Q: What surface does the binder cover? The target is a type II toxin-antitoxin system VapC family toxin from Caulobacteraceae, and the binder is an 88-residue minibinder.

Target: MTAGLLLDTNALLLLSFQPEDVPPRHLEAFEATDRFVSQICAIEIAIKFSLGKLPLSPNFRMDFSSAFNQIVSDLSADLLPIDLKHIDRLSRLPLFHRDPFDRLIIAQALEHDLTVMTRDRAFAAYPGLSLVQI

Starting binder: MSPEEADRQVEEFRRRLEEYMDRKGWSREERRRARLLFFLIAYLVRKYGVHIPMEEYFASGGTLADLREAFWSVFSEAARRRRERRRR

The two are predicted to dock like this:
Amino acid sequence: MTAGLLLDTNALLLLSFQPEDVPPRHLEAFEATDRFVSQICAIEIAIKFSLGKLPLSPNFRMDFSSAFNQIVSDLSADLLPIDLKHIDRLSRLPLFHRDPFDRLIIAQALEHDLTVMTRDRAFAAYPGLSLVQI
Amino acid sequence: MSPEEADRQVEEFRRRLEEYMDRKGWSREERRRARLLFFLIAYLVRKYGVHIPMEEYFASGGTLADLREAFWSVFSEAARRRRERRRR
């Protein structure tokens, strides 16, 4: 799978707000490859932010969509919207882990032949999924 | 350096880099890579007070490869300053 990188939520936040914690080899790969951010990441961030679980700038409170789009723009990435074909694929995924957001991201990656950039080792259980573990 | 000096440096580099890429007719792919490298440089400069080797970069020919070298120079200095902060 070589069409590009799809960031999970934790990788997106790490690259956006603490890139010096990403191993140098992965920063090189991230720079050299087409980059995608799932719209699912916006949902997960919004929920965690509303629950007080993410220390984000006040801009997210004032205008969440604008602040999120700035993150995507800063990384020179393309936003990947949610489509019914992703949900169809989700319905057929094995239940190797239970986080519905992670499962939707996996469904998108498989549908679009993308490599998932993630810190979550549970992604490795999915057959045919290409990964960069950061 | 002060946060104001860091911001001035970052904004000057952004402007010069964008003008340079326009003048040289860089492809969409080259610009996207350069803009990511710029974002990373700007982050490190603001957080750690590292100087951008701006004049050196443009004197060297200003290729994408030269920009990567500028990034790693900034990254290395930022890493050194990060280690110094931890030891205190």
């Amino acid at each position: 799978m070589t069409a590009g990188l799809l960031l999970d939520t934790n990788a997106l936040l790490l690259l956006s707000f603490q890139p010096e914690d990403v191993p140098p080899r992965h920063l090189e790969a991230f720079e050299a490859t087409d980059r995608f951010v799932s719209q699912i990441c916006a949902i997960e961030i919004a929920i965690k932010f509303s629950l007080g679980k993410l220390p984000l700038s006040p801009n997210f409170r004032m205008d969440f969509s604008s602040a999120f789009n700035q993150i995507v723009s800063d990384l020179s990435a393309d936003l990947l919207p949610i489509d019914l074909k992703h949900i169809d694929r989700l319905s057929r995924l094995p239940l190797f882990h239970r986080d519905p957001f992670d499962r939707l991201i996996i469904a998108q990656a498989l549908e679009h032949d993308l490599t998932v950039m993630t810190r979550d080792r549970a992604f490795a259980a999915y057959p045919g999924l290409s990964l960069v573990q950061i | 350096m002060s946060p104001e000096e860091a911001d001035r440096q970052v904004e000057e580099f952004r402007r010069r880099l964008e003008e340079y890429m326009d003048r040289k007719g860089w492809s969409r792919e080259e610009r996207r890579r350069a803009r990511l490298l710029f974002f990373l440089i700007a982050y490190l400069v603001r957080k750690y007070g590292v100087h951008i080797p701006m004049e050196e970069y443009f004197a060297s020919g200003g290729t994408l490869a030269d920009l990567r070298e500028a990034f790693w120079s900034v990254f290395s200095e930022a890493a050194r300053r990060r280690r110094e902060r931890r030891r205190r």

A: It covers a largely helical patch where the target's hydrophobic F17, P19, P24, L27, F30 and L75 lie among acidic E20, D21, E31 and D78. The binder meets it with helices 2 and 4. All structures and changes in binding here are computed, and none is confirmed by measurement. Each variant is compared with the template, the best design so far.

Q: Is the L36V/L64S variant expected to keep, gain or lose binding?

A: It is likely to lose binding. On helix 2, valine keeps leucine's contacts with target F30, E31, R35 and L75. On helix 4, serine gives up a faint contact with target E31, and binder R33 stops resting against that glutamate too. Thinner packing around it may be the cost.

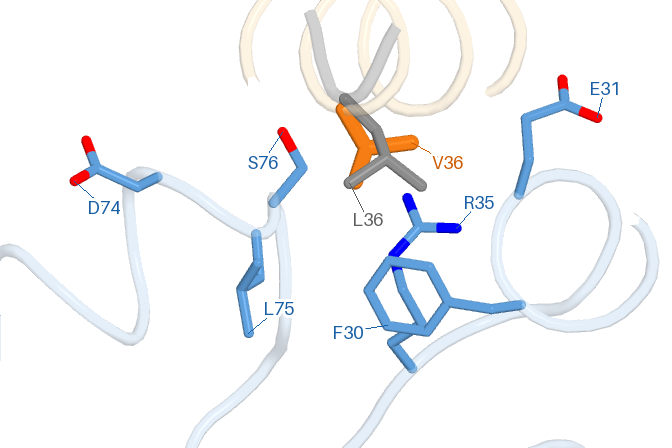
L36V near target F30, E31, R35 and L75, with the old side chain gray, the new one orange and target residues blue. The close-ups each come from a single predicted structure, whose polar contacts are dashed; a bond that most other predictions lack is treated as absent in the text.

Q: Any binding benefit from R32F/R35L/F75V?

A: None. It is a large predicted liability, with no reliable bound arrangement. In the template, binder R32 forms a salt bridge with target D78 and hydrogen-bonds to the backbone of S76, which a phenyl ring cannot do. Binder R35 is peripheral, but F75 covers target P24 and L27, where valine would offer less surface.

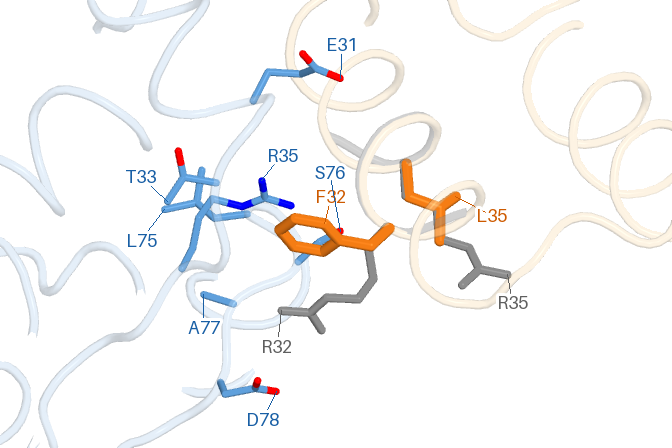
R32F/R35L overlaid on the template pose, near target R35, S76 and D78.

Q: How does R28G/L36F/L44E affect the thermodynamic favourability of binding?

A: It goes down sharply in the prediction, and the binder's placement becomes uncertain. Glycine removes the side chain that pairs with target D78. Phenylalanine may crowd the site between target F30 and L75, while the new glutamate could repel target E20.

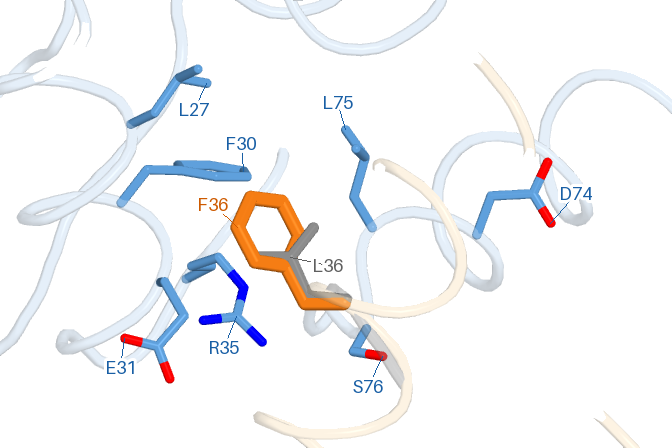
L36F overlaid on the template pose, near target F30, R35 and L75.

Q: Where does R32A/L36F/F39R land relative to the template?

A: Far below it, with no dependable model of the complex. Alanine cannot bridge to target D78, and position 36 again grows bulkier. Arginine replaces the helix 2 ring that lies against target S16, D74 and L75, possibly forcing a charge into a partly nonpolar site.

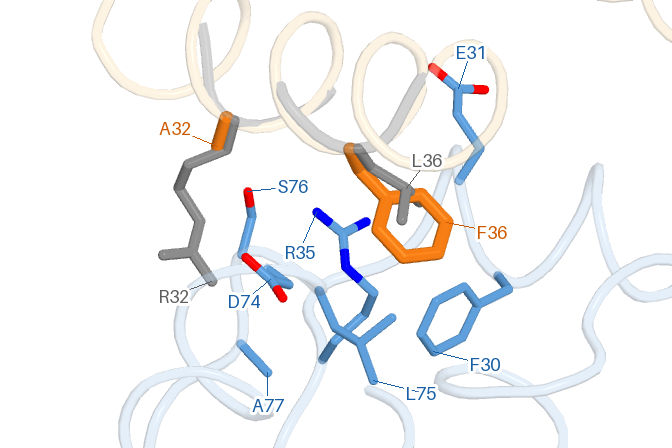
L36F/R32A overlaid on the template pose, near target F30, R35, L75 and S76.

Q: What happens to binding when the binder carries F39M/Y48H/R68E?

A: It is predicted to deteriorate greatly, and the new contacts cannot be trusted. In the template, binder Y48 hydrogen-bonds to target E20, and binder R68 pairs with target E31. Reversing that arginine's charge plausibly turns attraction into repulsion, though the other substitutions may contribute.

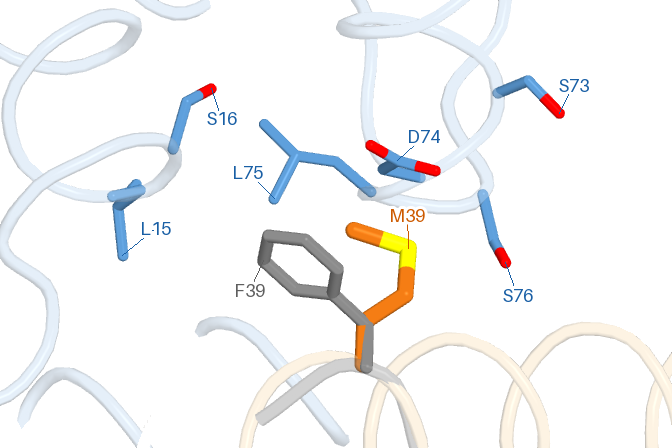
F39M overlaid on the template pose, near target S16, D74 and L75.

Q: Should F39E/L40F/R68H keep, gain or lose binding?

A: It is expected to lose heavily, and no convincing pose emerges. Glutamate would put negative charge beside target D74. Phenylalanine enlarges a side chain already touching target P19, and the shorter, mostly neutral histidine is a poor partner for target E31.

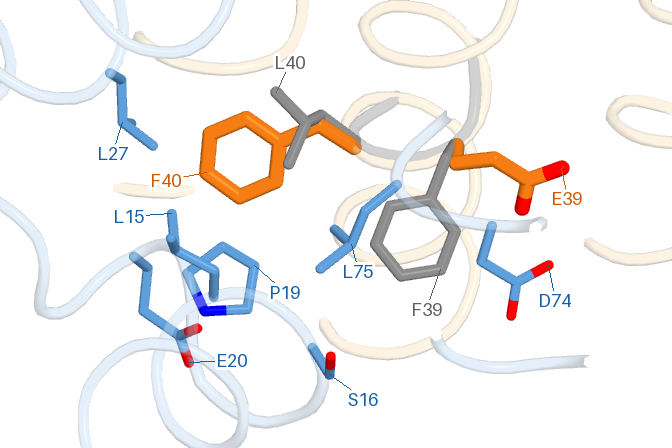
F39E/L40F overlaid on the template pose, near target S16, P19, D74 and L75.

Q: Does F39H/L64N/F71L bring any binding benefit?

A: No, it is a major predicted liability that leaves the docking unresolved. Binder L64 and F71 only graze target E31 and L27, respectively, though they may support the binder's own fold. Histidine keeps a ring at 39, but its polarity may suit target L75 less well.

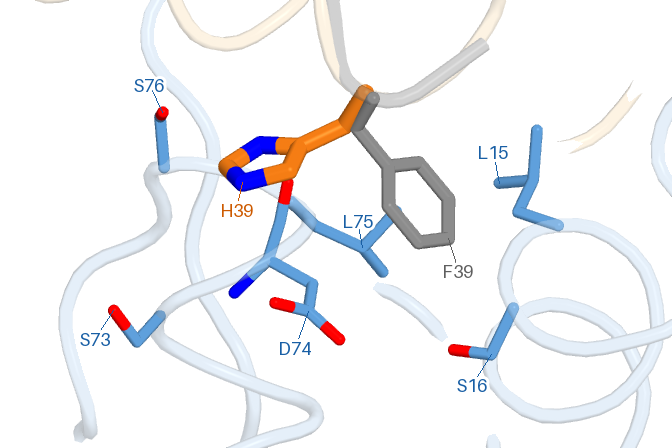
F39H overlaid on the template pose, near target S16, D74 and L75.

Q: How is the favourability of binding affected by R32K/L40V/L64K?

A: Computed favourability drops steeply, without a trustworthy pose. Lysine keeps the charge at 32 but lacks arginine's branched hydrogen-bonding group, which may be needed to engage target S76 and D78 together. Valine shortens the reach toward target P19, and position 64 loses hydrophobic character.

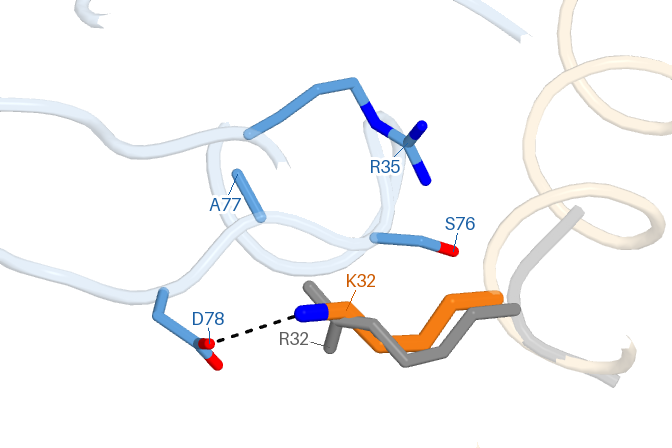
R32K near target R35, S76 and D78.

Q: Where does R32K/F39E stand against the template?

A: Far below it, again with no reliable placement. Both substitutions alter how helix 2 meets the target stretch from D74 to D78. Poorer hydrogen bonding from lysine and repulsion between glutamate and target D74 are plausible causes, but their shares cannot be separated.

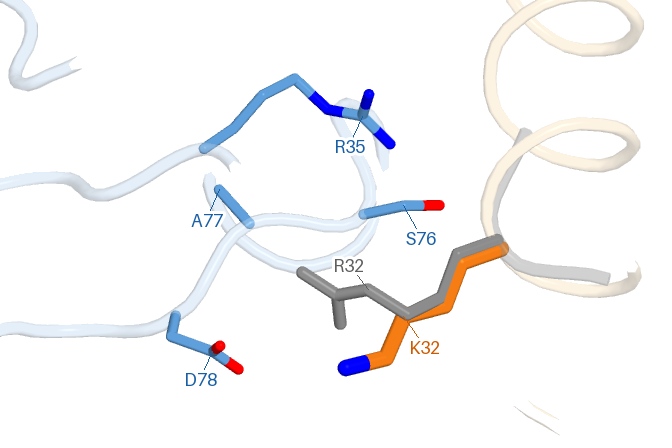
R32K overlaid on the template pose, near target S76 and D78.

Q: What happens to binding with R33Q/L40F/R68K?

A: Modelled binding deteriorates badly, and the bound geometry is uncertain. In the template, binder R33 lies against target E31 and A32, hydrogen-bonding to the latter's backbone, while binder R68 pairs with target E31. Shorter side chains may loosen this network, and phenylalanine may crowd target P19.

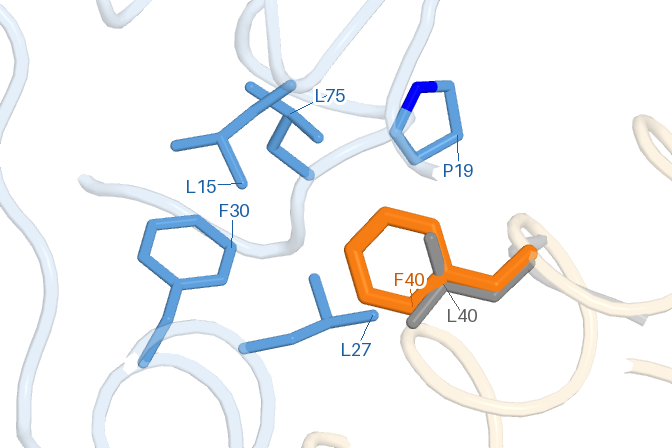
L40F near target P19, L27 and F30.

Q: Is E29R/G49E/F75H expected to keep, gain or lose binding?

A: It is likely to gain binding, and it becomes the template. Position 29 on helix 2, previously without a steady partner, now forms a salt bridge with target D34, which may explain the gain. Binder loop residue 49 stays out of contact. Histidine only brushes target P24 and L27, where phenylalanine packed, but binder F71 and W72 now settle against that leucine.

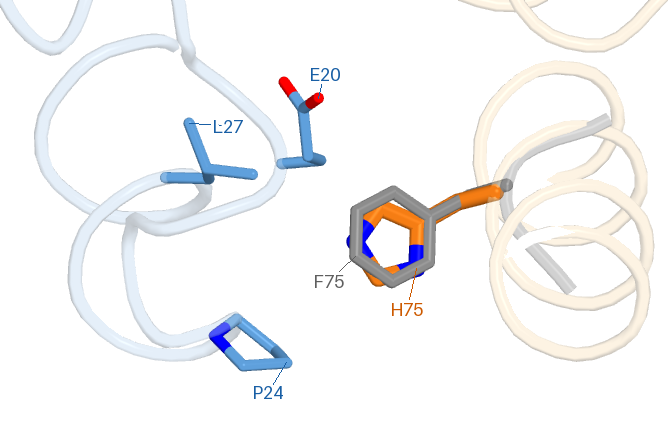
F75H near target E20, P24 and L27.

Q: Any binding benefit from L36V/Y43R/W72L?

A: Yes, a predicted benefit, and all three carry forward. Valine preserves the contacts at 36. Arginine still lies against target F17 and P19, but trades tyrosine's hydrogen bonds to E20 and the F17 backbone for one to the S16 backbone. Leucine at 72 keeps target P24 while releasing L27 and E28.

Binder L40 and L44 gain packing against target F30 and P19, respectively, although binder R28 loses its salt bridge. Helix 2 may therefore sit more snugly. L36V also appears in an earlier losing variant, so it cannot be credited alone.

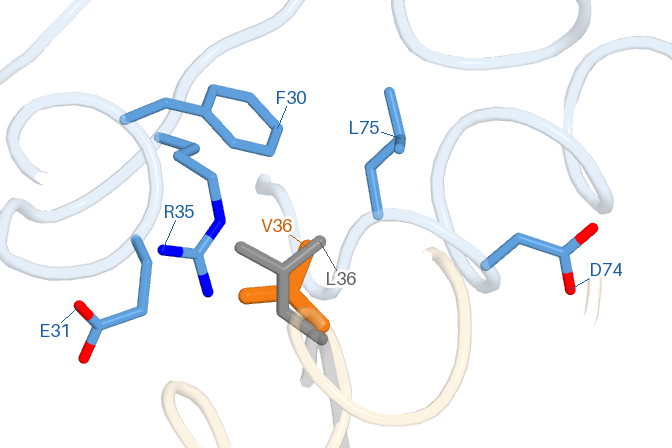
L36V near target F30, E31, R35 and L75.

Q: What does R29E/L44Y/L72W do to the favourability of binding?

A: It goes down greatly in the prediction. Position 29 exchanges a salt bridge with target D34 and a hydrogen bond to the A32 backbone for like charges close together. Tyrosine adds a hydrogen bond to the backbone of target E20, and tryptophan regains target L27, but binder R32, R33 and K47 each lose a contact. The charge reversal is a reasonable suspect.

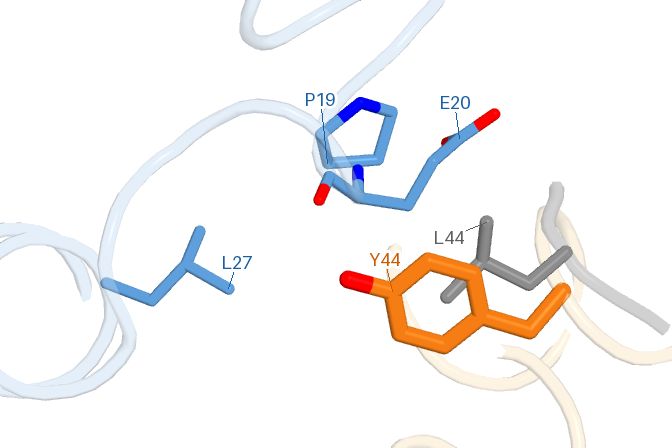
L44Y near target P19, E20 and L27.

Q: Where does V36T/L72E land relative to the template?

A: Below it in predicted binding. Threonine gains a hydrogen bond to target R35 but loses touch with L75, and binder L40 comes away from target F30. Glutamate at 72 still meets target P24. Both substitutions bring polarity to nonpolar surfaces, which may outweigh the new bond.

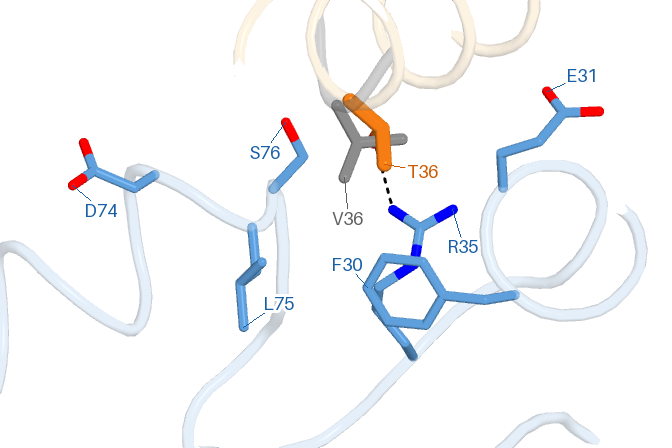
V36T near target F30, R35 and L75.

Q: What happens to binding when the binder carries R28Q/R32Q/F71W?

A: It probably deteriorates, according to the prediction. Position 28 has only a marginal contact to lose, but glutamine at 32 gives up the salt bridge to target D78 and the hydrogen bonds to target R35 and S76. Tryptophan reaches target P19 as well as L27, apparently without compensating.

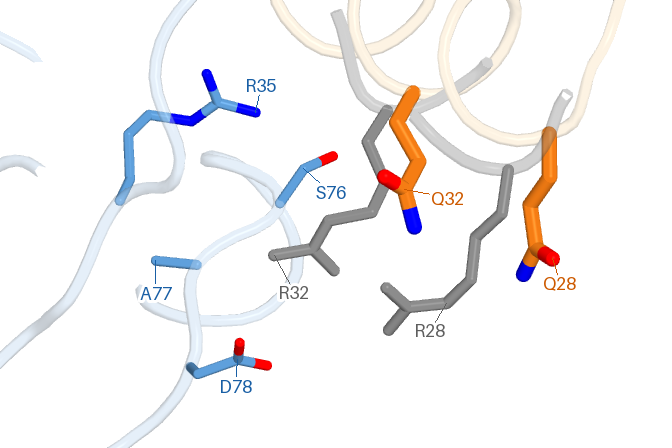
R32Q/R28Q near target R35, S76 and D78.

Q: Should A79V/R82K keep, gain or lose binding?

A: It is expected to gain, and both helix 4 substitutions join the template. Valine rests against target E20, where alanine makes no lasting contact, and lysine preserves arginine's salt bridge with target D21. The added packing is a plausible reason, though neither substitution is tested alone.

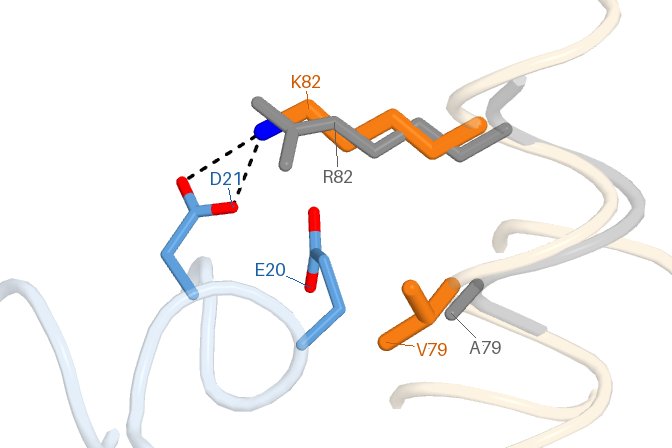
R82K/A79V near target E20 and D21.

Q: Any binding benefit from A65E/F71L/E77R?

A: No predicted benefit and no harm, so the template stays. Positions 65 and 77 have no steady target partner before or after, and leucine maintains the contact with target L27. An aromatic ring seems dispensable at 71 in this setting.

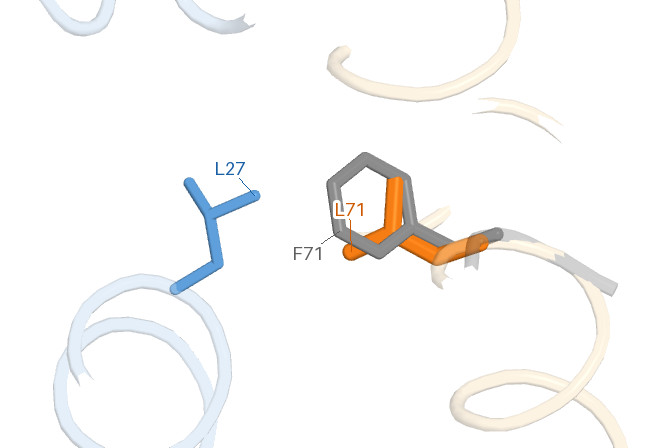
F71L beside target L27.

Q: How does D7E/E30D/R87A affect the favourability of binding?

A: Computed favourability is essentially unaffected, and the template is retained. These binder positions, in helix 1, helix 2 and the terminal loop, do not engage the target. Binder V79 loses its contact with target E20 at no evident cost, which cautions against giving that contact much weight.

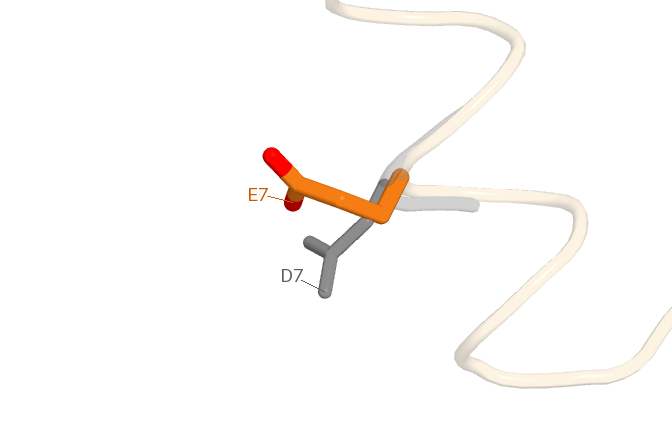
D7E, with no target residue close enough to be drawn.

Q: Where does V36R/R43Y/E84R land against the template?

A: Far below it in predicted binding. Arginine at 36 hydrogen-bonds to the backbone of target E31, but abandons F30 and L75 and brings positive charge near target R35. Binder R29 and R32 each lose a hydrogen bond. Tyrosine keeps the packing at 43 while shifting its backbone partner from target S16 to F17, and position 84 stays clear of the target. A long, charged side chain in a compact hydrophobic site is the likeliest problem.

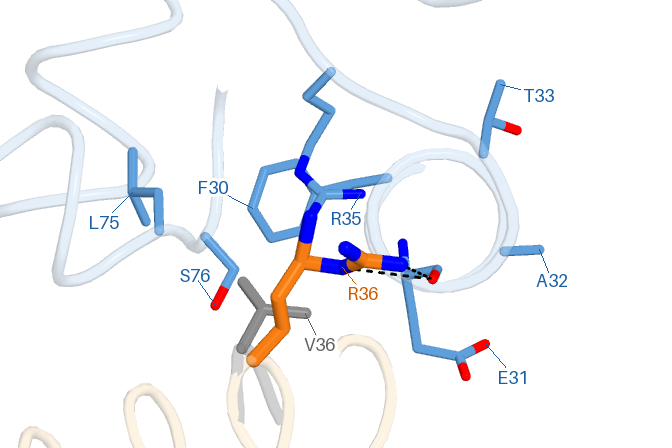
V36R near target F30, E31, R35 and S76.

Q: Which design comes out best overall?

A: The one carrying E29R/L36V/Y43R/G49E/W72L/F75H/A79V/R82K. Its predicted binding is far better than that of the starting binder, and its interface is modelled with confidence.

Final binder: MSPEEADRQVEEFRRRLEEYMDRKGWSRRERRRARVLFFLIARLVRKYEVHIPMEEYFASGGTLADLREAFLSVHSEAVRRKRERRRR

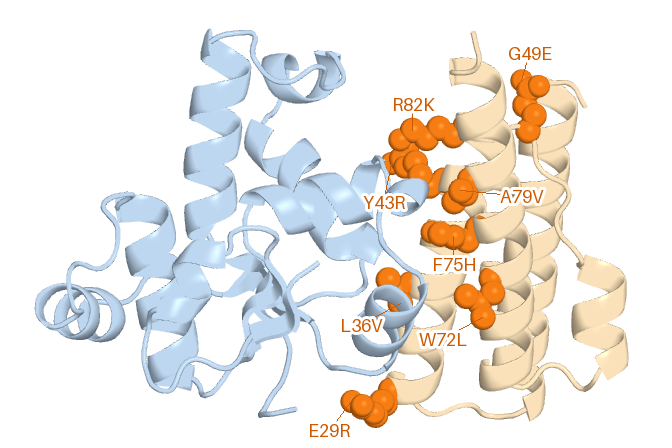
The final complex, with the target pale blue, the binder pale orange and side chains that differ from the start as orange spheres.

Q: What does this target want from a binder?

A: The predictions favour a hydrophobic centre on helix 2: compact V36 against target F30 and L75, F39 against target L75, and L40 and L44 around target P19. They favour positive charge toward the surrounding acids, with binder R29 near target D34, R32 at D78, R33 and R68 at E31, K47 at E20 and K82 at D21. Binder R43 and H75 add hydrogen bonds to the target's backbone, while nonpolar side chains at 71 and 72 cover target L27 and P24.

Because the substitutions come in groups, preferences at single positions remain inferences. Still, every variant replacing binder R32, F39, L40 or R68 fares worse. The predictions favour keeping those residues, and avoiding acids at 29, 39 and 68 and aromatic, polar or charged side chains at 36.